Q: A phenylalanine on a loop, next to a patch of greasy strand residues, marks this site on a bacterial DUF6883 domain-containing protein.

The target sequence is: MKLPENTYIASEKLTKYLLIHRKRNDKSQWLSQAGYTIENWYMLLIDLKKLILSKDAVLVEKTEFGQMYEVRGKLHGPNGKNLSVLTVWMTDFETGNTRFITMYPDKRMVK

The starting minibinder, 77 residues long, is: DNPYEDPGIPPDLGRRIARDFFDYAEEMKRKRGGDSITAFVAAAYEFSIYHSKDYGLSPDLLEDYLNSLYPVWERLQ

Backbone model:
Amino acid sequence: MKLPENTYIASEKLTKYLLIHRKRNDKSQWLSQAGYTIENWYMLLIDLKKLILSKDAVLVEKTEFGQMYEVRGKLHGPNGKNLSVLTVWMTDFETGNTRFITMYPDKRMVK
Amino acid sequence: DNPYEDPGIPPDLGRRIARDFFDYAEEMKRKRGGDSITAFVAAAYEFSIYHSKDYGLSPDLLEDYLNSLYPVWERLQ
């Protein structure tokens, strides 16, 4: 089962969270290993959309507001390097809309 | 260094939020049985909706801050 094609990714999640330096759990340094930066943030948006179109979503947790899914795979970054990723998404019970929540390195993937 | 330092959140507020959130996350872990990173993310999403006004923060800012605390949370488990 794949997430809907109209799944929403808020640009602020990329420009104000993922690609901003943080003292702890700094995703920006990890993402930069594949060439993702604040200046080319839209490439990460495109690659996340491609990921959910190509890989199945796994039903995992439920919140009071919606159903959460994981999508795992590899991002082929702007500099040609790959990242193994775990991405987290939620479908809102009230609206039925699906949106991006966050992402982490996928430590379960080997190679 | 301050482990609760975050752009846009004063350090004293960040420490209070982290304590309140870790209590919530621990309760959700007990009730739901989940121990995955996504269980933490679910709790962070819910907490940000329920409590963002209590701290004078937008839900998005609070959610992102809470998710940044995962390494701290993991160490406490």

How do they meet?

A: That phenylalanine, target F65, lies against the binder's second helix, which also covers target M68, M90 and I101. The binder's third helix and acidic N-terminal loop reach a basic stretch of the target that includes K13, R22, K23 and R24. Every structure here, and every gain, loss or tie, is a computed estimate rather than a measurement. Each design is built on and compared with the best so far, called the baseline.

Q: Binder Y4, in the N-terminal loop, only grazes target R24. Is Y4L predicted to improve on the start?

A: No, they are roughly equal, so the start remains the baseline. L4 rests against target I20, and binder S68 gains a backbone hydrogen bond to target N25, but binder P3, E5 and S68 lose hydrogen bonds to target R24. These changes may cancel out.

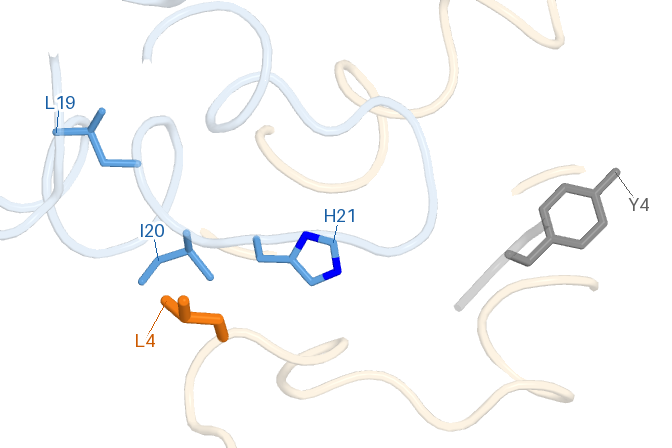
Y4L near target L19, I20 and H21, with the old side chain in gray, the new one in orange and target residues in blue. These views use one predicted model apiece and draw its polar contacts as dashes; the text counts only contacts that most of the models share.

Q: Binder Y45, on the second helix, nestles among target F65, M68, M90 and I101. What's the verdict on Y45L?

A: Unfavourable, with far weaker predicted binding. The model cannot place this variant reliably. Leucine is hydrophobic but lacks the ring's reach, which this version of the binder may depend on.

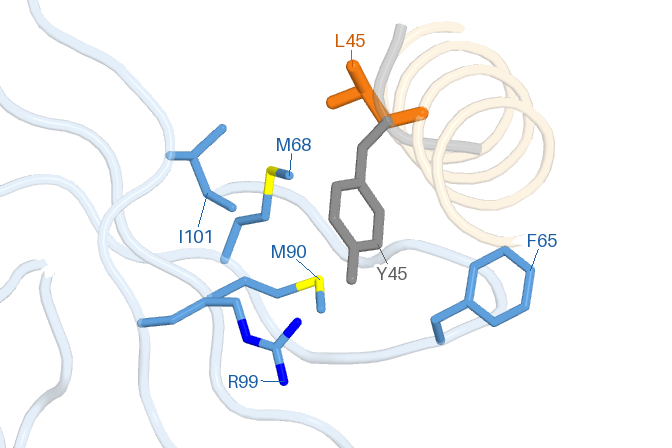
Y45L overlaid on the earlier pose, with target F65, M68, M90 and I101.

Q: Binder E5, in the loop, has a salt bridge to target K23 and a backbone hydrogen bond to target R24. Binder E63, on the third helix, pairs with target K13. Is E5D with E63W expected to bind worse?

A: No, it is predicted to bind better, and becomes the baseline. D5 keeps the same contacts, while W63 trades its salt bridge for contact with target I101. Binder N67 gains hydrogen bonds to target Y17 and Y104, though binder D6 and D64 lose salt bridges. The new packing and hydrogen bonds may outweigh those losses, but neither swap can take sole credit.

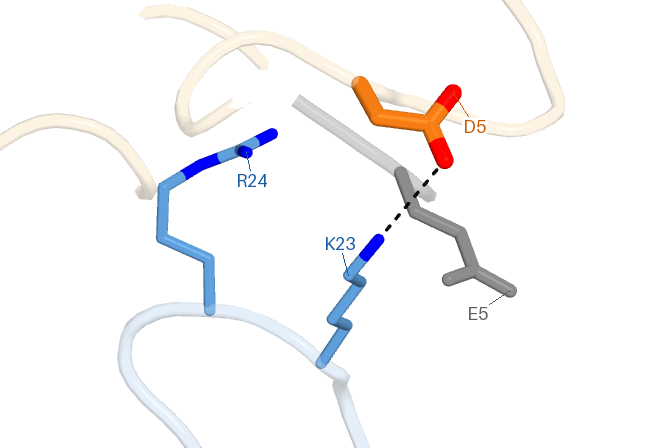
E5D beside target K23 and R24.

Q: Binder Y45 now touches target F65, M68 and M90 and hydrogen-bonds to target R99. Binder S68, on the third helix, hydrogen-bonds to target R24. Y45I with S68D would impair recognition: true?

A: True, predicted recognition falls sharply, and no dependable complex emerges. Isoleucine cannot make tyrosine's side-chain hydrogen bond, and aspartate replaces a hydroxyl with a charge, so either swap could contribute.

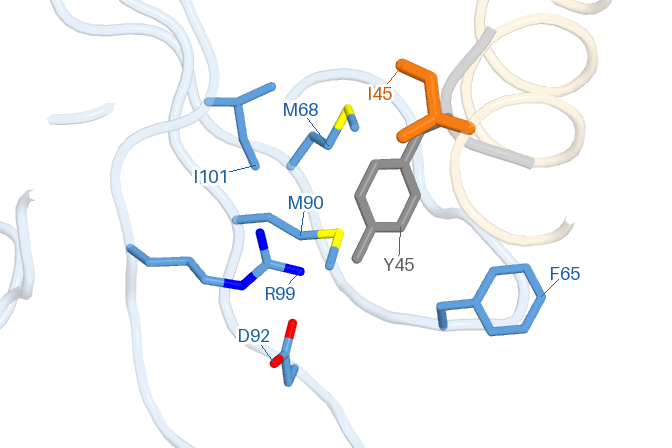
Y45I overlaid on the earlier pose, with target F65, M68, M90 and R99.

Q: Binder W63 leans on target I101. Can W63R be regarded as beneficial?

A: Yes, it is predicted to help, so the baseline now carries D5 and R63. That is surprising, because R63 sits near the like charges of target K13 and R99. The gain may be indirect: binder D6 regains its salt bridge to target R22, and binder Y45 touches target I101 again, although the loop loses polar contacts with target R24.

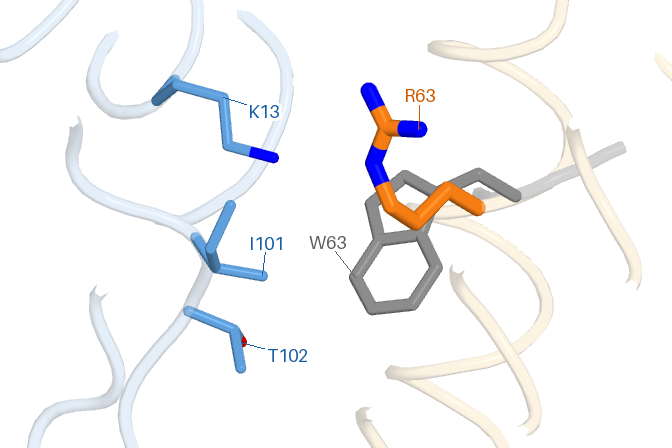
W63R near target K13, I101 and T102.

Q: On the second helix, binder I37 touches target Y104 and binder A42 touches target E61. Binder E46 lies against target T63 and F65 and hydrogen-bonds to the backbone of target E64. Are I37M, A42V and E46D together an improvement?

A: No, they are a large predicted step backward, with no trustworthy placement. Valine may crowd a tight spot, or the shorter aspartate may miss the target backbone, but the three effects cannot be separated.

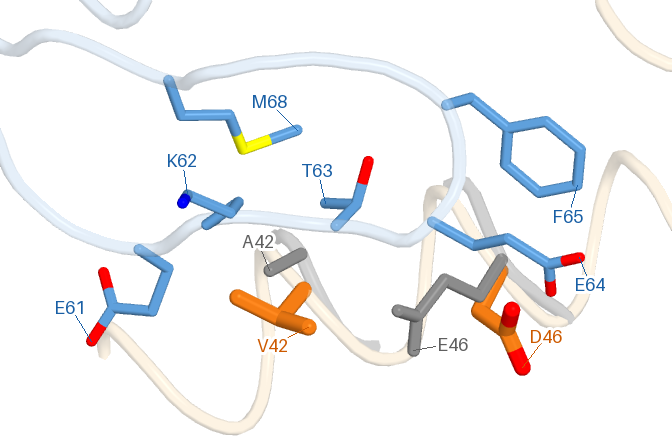
E46D and A42V overlaid on the earlier pose, with target E61, T63, E64 and F65.

Q: Binder Y45 contacts target F65, M68, M90, R99 and I101. Further along that helix, Y50 touches target F65 and hydrogen-bonds to target E64. What's the verdict on Y45V with Y50K?

A: Unfavourable: modelled binding is far weaker, and the binder's position is uncertain. Removing both rings beside target F65 plausibly costs this baseline too much packing.

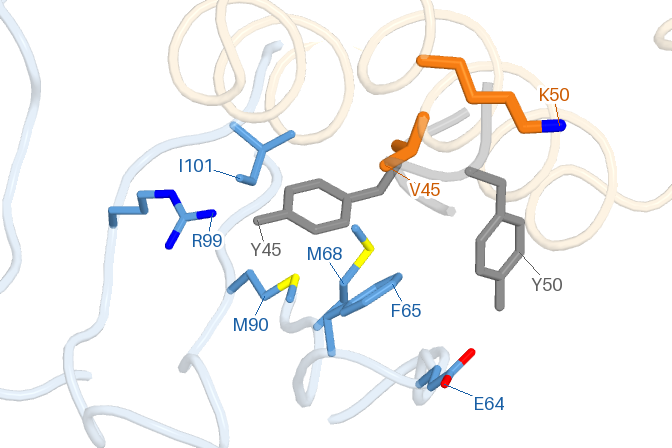
Y45V and Y50K overlaid on the earlier pose, with target E64, F65, M90 and I101.

Q: Binder G34, in a loop, makes no lasting target contact, while binder Y45 covers the hydrophobic patch. Is G34S with Y45V worse than the baseline?

A: Yes, it is predicted to be far worse, with no reliable structure to inspect. Y45V is shared with the previous design and so is a suspect, though losing a flexible glycine could also matter.

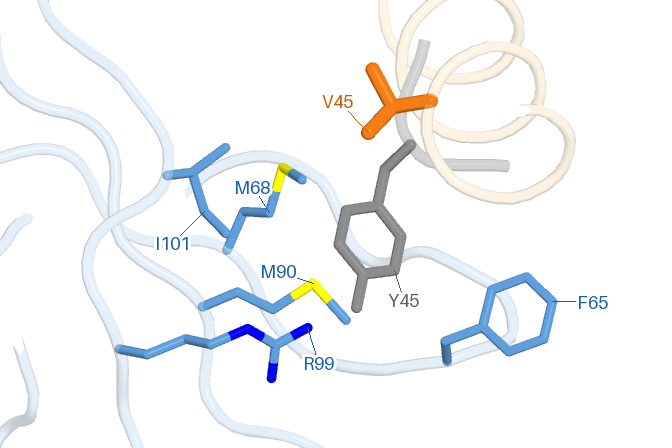
Y45V overlaid on the earlier pose, with target F65, M68, M90 and I101.

Q: Binder P3, in the N-terminal loop, rests on target R24, and binder Y45 is still on its patch. P3D with Y45E would impair recognition: true?

A: True, and severely, according to the prediction, which settles on no clear complex. Burying a carboxylate among hydrophobic side chains is probably costly, even near target R99. The part P3D plays is unknown.

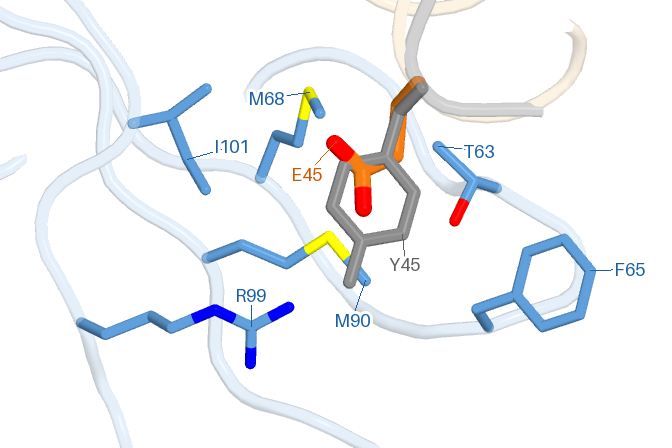
Y45E overlaid on the earlier pose, with target F65, M90, R99 and I101.

Q: Binder S36, in the loop just before the second helix, hydrogen-bonds to target E61. Can S36H be regarded as beneficial?

A: No, it is predicted to be highly detrimental, leaving the binding mode unresolved. A bulky imidazole may be unable to make that hydrogen bond in the space a serine occupies.

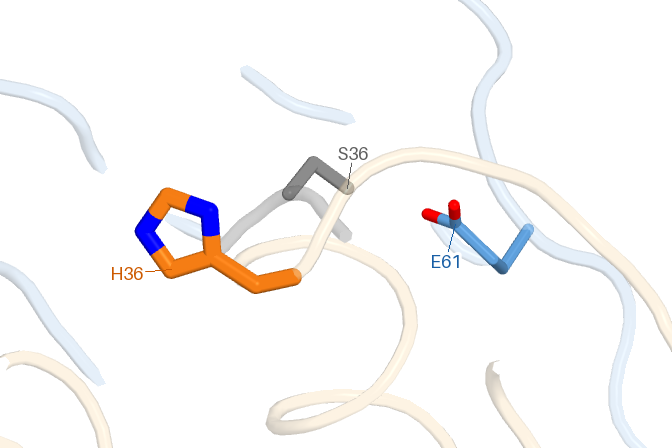
S36H overlaid on the earlier pose, with target E61.

Q: Take Y45V alone, replacing the binder ring that spans the target from F65 to I101. Is that an improvement?

A: No, it is a big step backward in predicted binding, again without a credible placement. This swap is therefore enough to undo the present baseline, perhaps by removing both packing and the hydrogen bond to target R99.

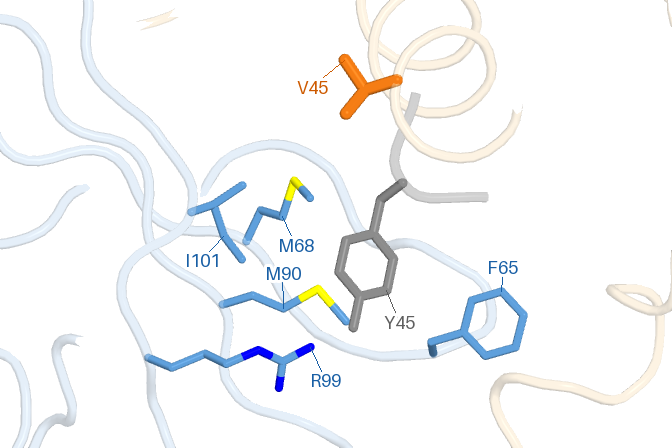
Y45V overlaid on the earlier pose, with target F65, M90, R99 and I101.

Q: And what's the verdict on Y50K alone, where the binder's tyrosine meets target E64 and F65?

A: Unfavourable, with much weaker computed binding and no firm geometry. Lysine could in principle pair with target E64, but the ring seems to suit neighbouring F65 better.

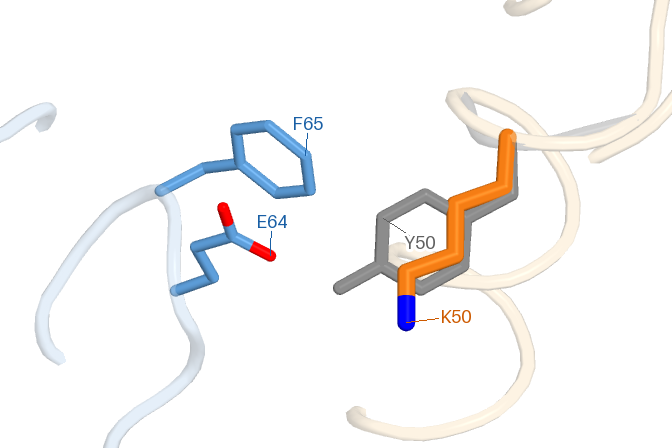
Y50K overlaid on the earlier pose, with target E64 and F65.

Q: Binder D5 forms a salt bridge with target K23, and binder A42 sits against target E61. Is D5K with A42R worse?

A: Yes, far worse by prediction, and the complex is poorly defined. Lysine could repel target K23, while arginine may be too large for alanine's space despite the nearby acid. Either might be responsible.

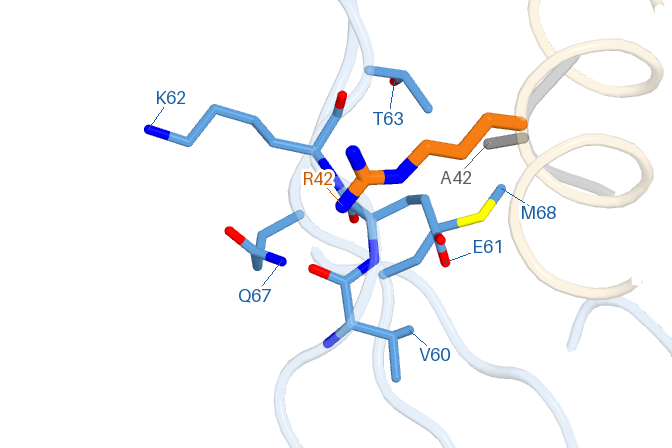
A42R overlaid on the earlier pose, with target E61, T63 and M68.

Q: Binder R75, on the third helix, has no consistent contact with the target. R75A would impair recognition: true?

A: True, predicted recognition drops steeply, and the binder is no longer placed with any certainty. The interface contacts don't explain this.

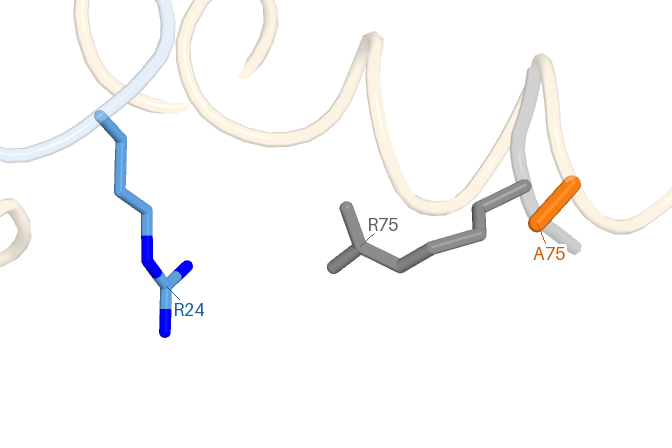
R75A shown with target R24.

Q: Binder D6, in the loop, pairs with target R22, binder Y45 covers the patch, and binder R63 lies near target K13 and R99. Can D6F, Y45V and R63E together be regarded as beneficial?

A: Yes, predicted binding is far better, and all three enter the baseline. F6 lies against target Y17 and R22, and V45 touches target M90 and I101. E63 forms salt bridges with target K13 and R99 and also touches I101. Binder V41 and A42 gain contact with target I101 and M68, respectively.

Y45V was very harmful alone, so its effect depends on its companions. One reading is that E63 turns repulsion into attraction and takes over target R99 from the tyrosine, while F6 adds an anchor. Their individual shares are unknown.

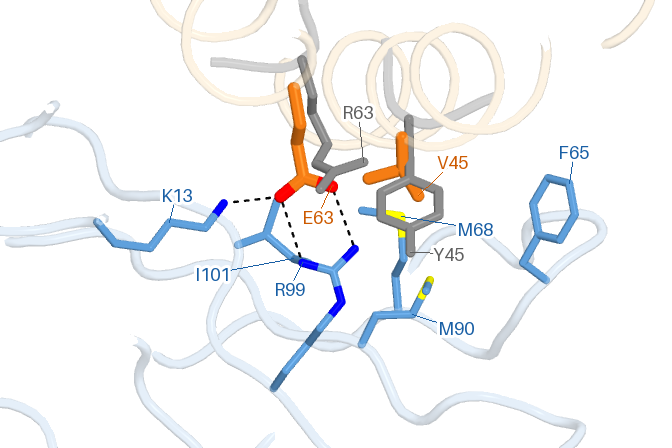
Y45V and R63E among target K13, M90, R99 and I101.

Q: Binder I49, on the second helix, touches target F65. Binder D64, on the third, touches target Y17 and forms a salt bridge with target K13. Is I49G with D64N an improvement?

A: No, it is predicted to be roughly equal, and the baseline stays. G49 hardly reaches target F65, and binder E46 loses it, while binder Y50 gains packing against target E64. N64 keeps both neighbours and hydrogen-bonds to target K13, which suggests a neutral polar group can serve here.

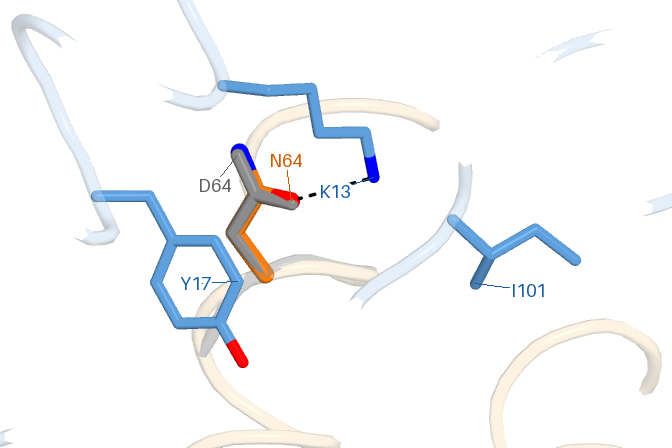
D64N near target K13, Y17 and I101.

Q: Binder Y50 still meets target E64 and F65, and binder S68 now hydrogen-bonds to target R22. What's the verdict on Y50K with S68D?

A: Unfavourable, with weaker predicted binding, even though K50 forms a salt bridge with target E64 and D68 forms one with target R22. Binder E46 ends up near the like charge of target E64, binder S36 and T38 lose hydrogen bonds to target E61, and binder P3 leaves target R24. The new pairs apparently fail to repay those costs.

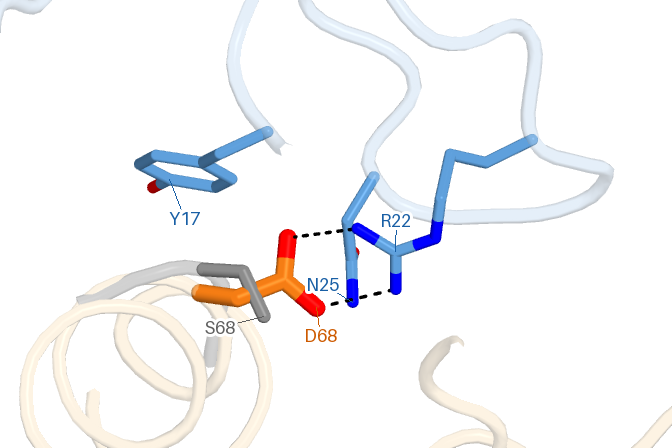
S68D near target Y17, R22 and N25.

Q: In the binder's loop, D1 brushes target K23 and R24, and D5 makes a backbone hydrogen bond to target R22. Binder D64 holds target K13 and Y17. Is the design with D1S, D5N and D64A worse?

A: Yes, it is predicted to be far worse. S1 touches target R24 and N5 keeps the backbone bond, but A64 retains only target Y17, and binder E74 loses its salt bridge to target K107. Losing the polar link from position 64 to target K13 is a plausible cause, as is removing three acids opposite a basic surface.

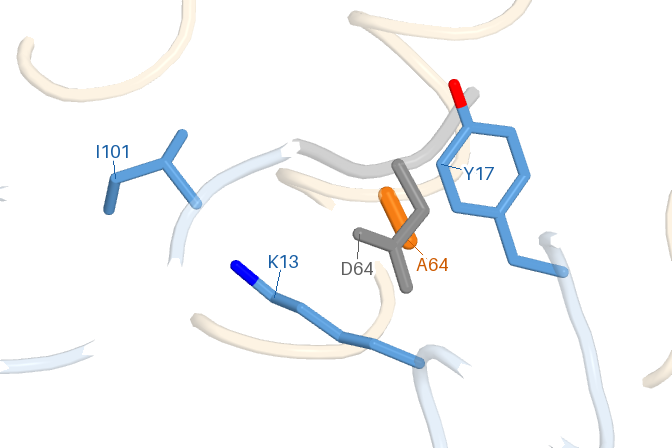
D64A near target K13, Y17 and I101.

Q: Which design ranks highest overall?

A: The one produced by D6F, Y45V and R63E, which is predicted to bind far better than the start. With position 63 back to glutamate, its net swaps are E5D, D6F and Y45V.

Its sequence is: DNPYDFPGIPPDLGRRIARDFFDYAEEMKRKRGGDSITAFVAAAVEFSIYHSKDYGLSPDLLEDYLNSLYPVWERLQ

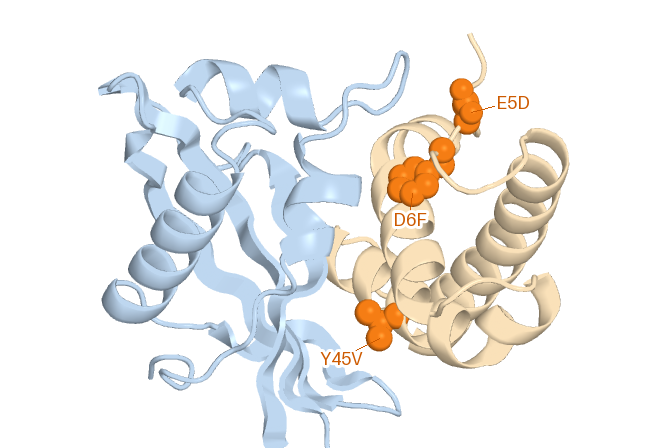
The whole final complex, with the target in pale blue, the binder in pale orange and side chains that differ from the start as orange spheres.

Q: So what does this target want from a binder?

A: The predictions favour a hydrophobic helix face, with binder V41, A42 and V45 covering target M68, V88, M90 and I101. Valine at 45 succeeds only alongside binder F6 and E63; without that pair, every design replacing the tyrosine fares far worse. Around this core, they favour a small hydrogen-bonding serine at binder 36 for target E61, and tyrosine at binder 50 for target E64 and F65.

On the basic side, the favoured design offers an acid at binder 63 for target K13 and R99, an acid or amide at binder 64 for target K13, and an aromatic ring at binder 6 against target Y17 and R22.

Within the binder, the predictions argue against histidine at 36, lysine at 50 and, for unclear reasons, alanine at 75. Combined swaps also caution, less firmly, against enlarging A42, putting a charge at 45, or stripping several acids from the side facing the target's lysines and arginines.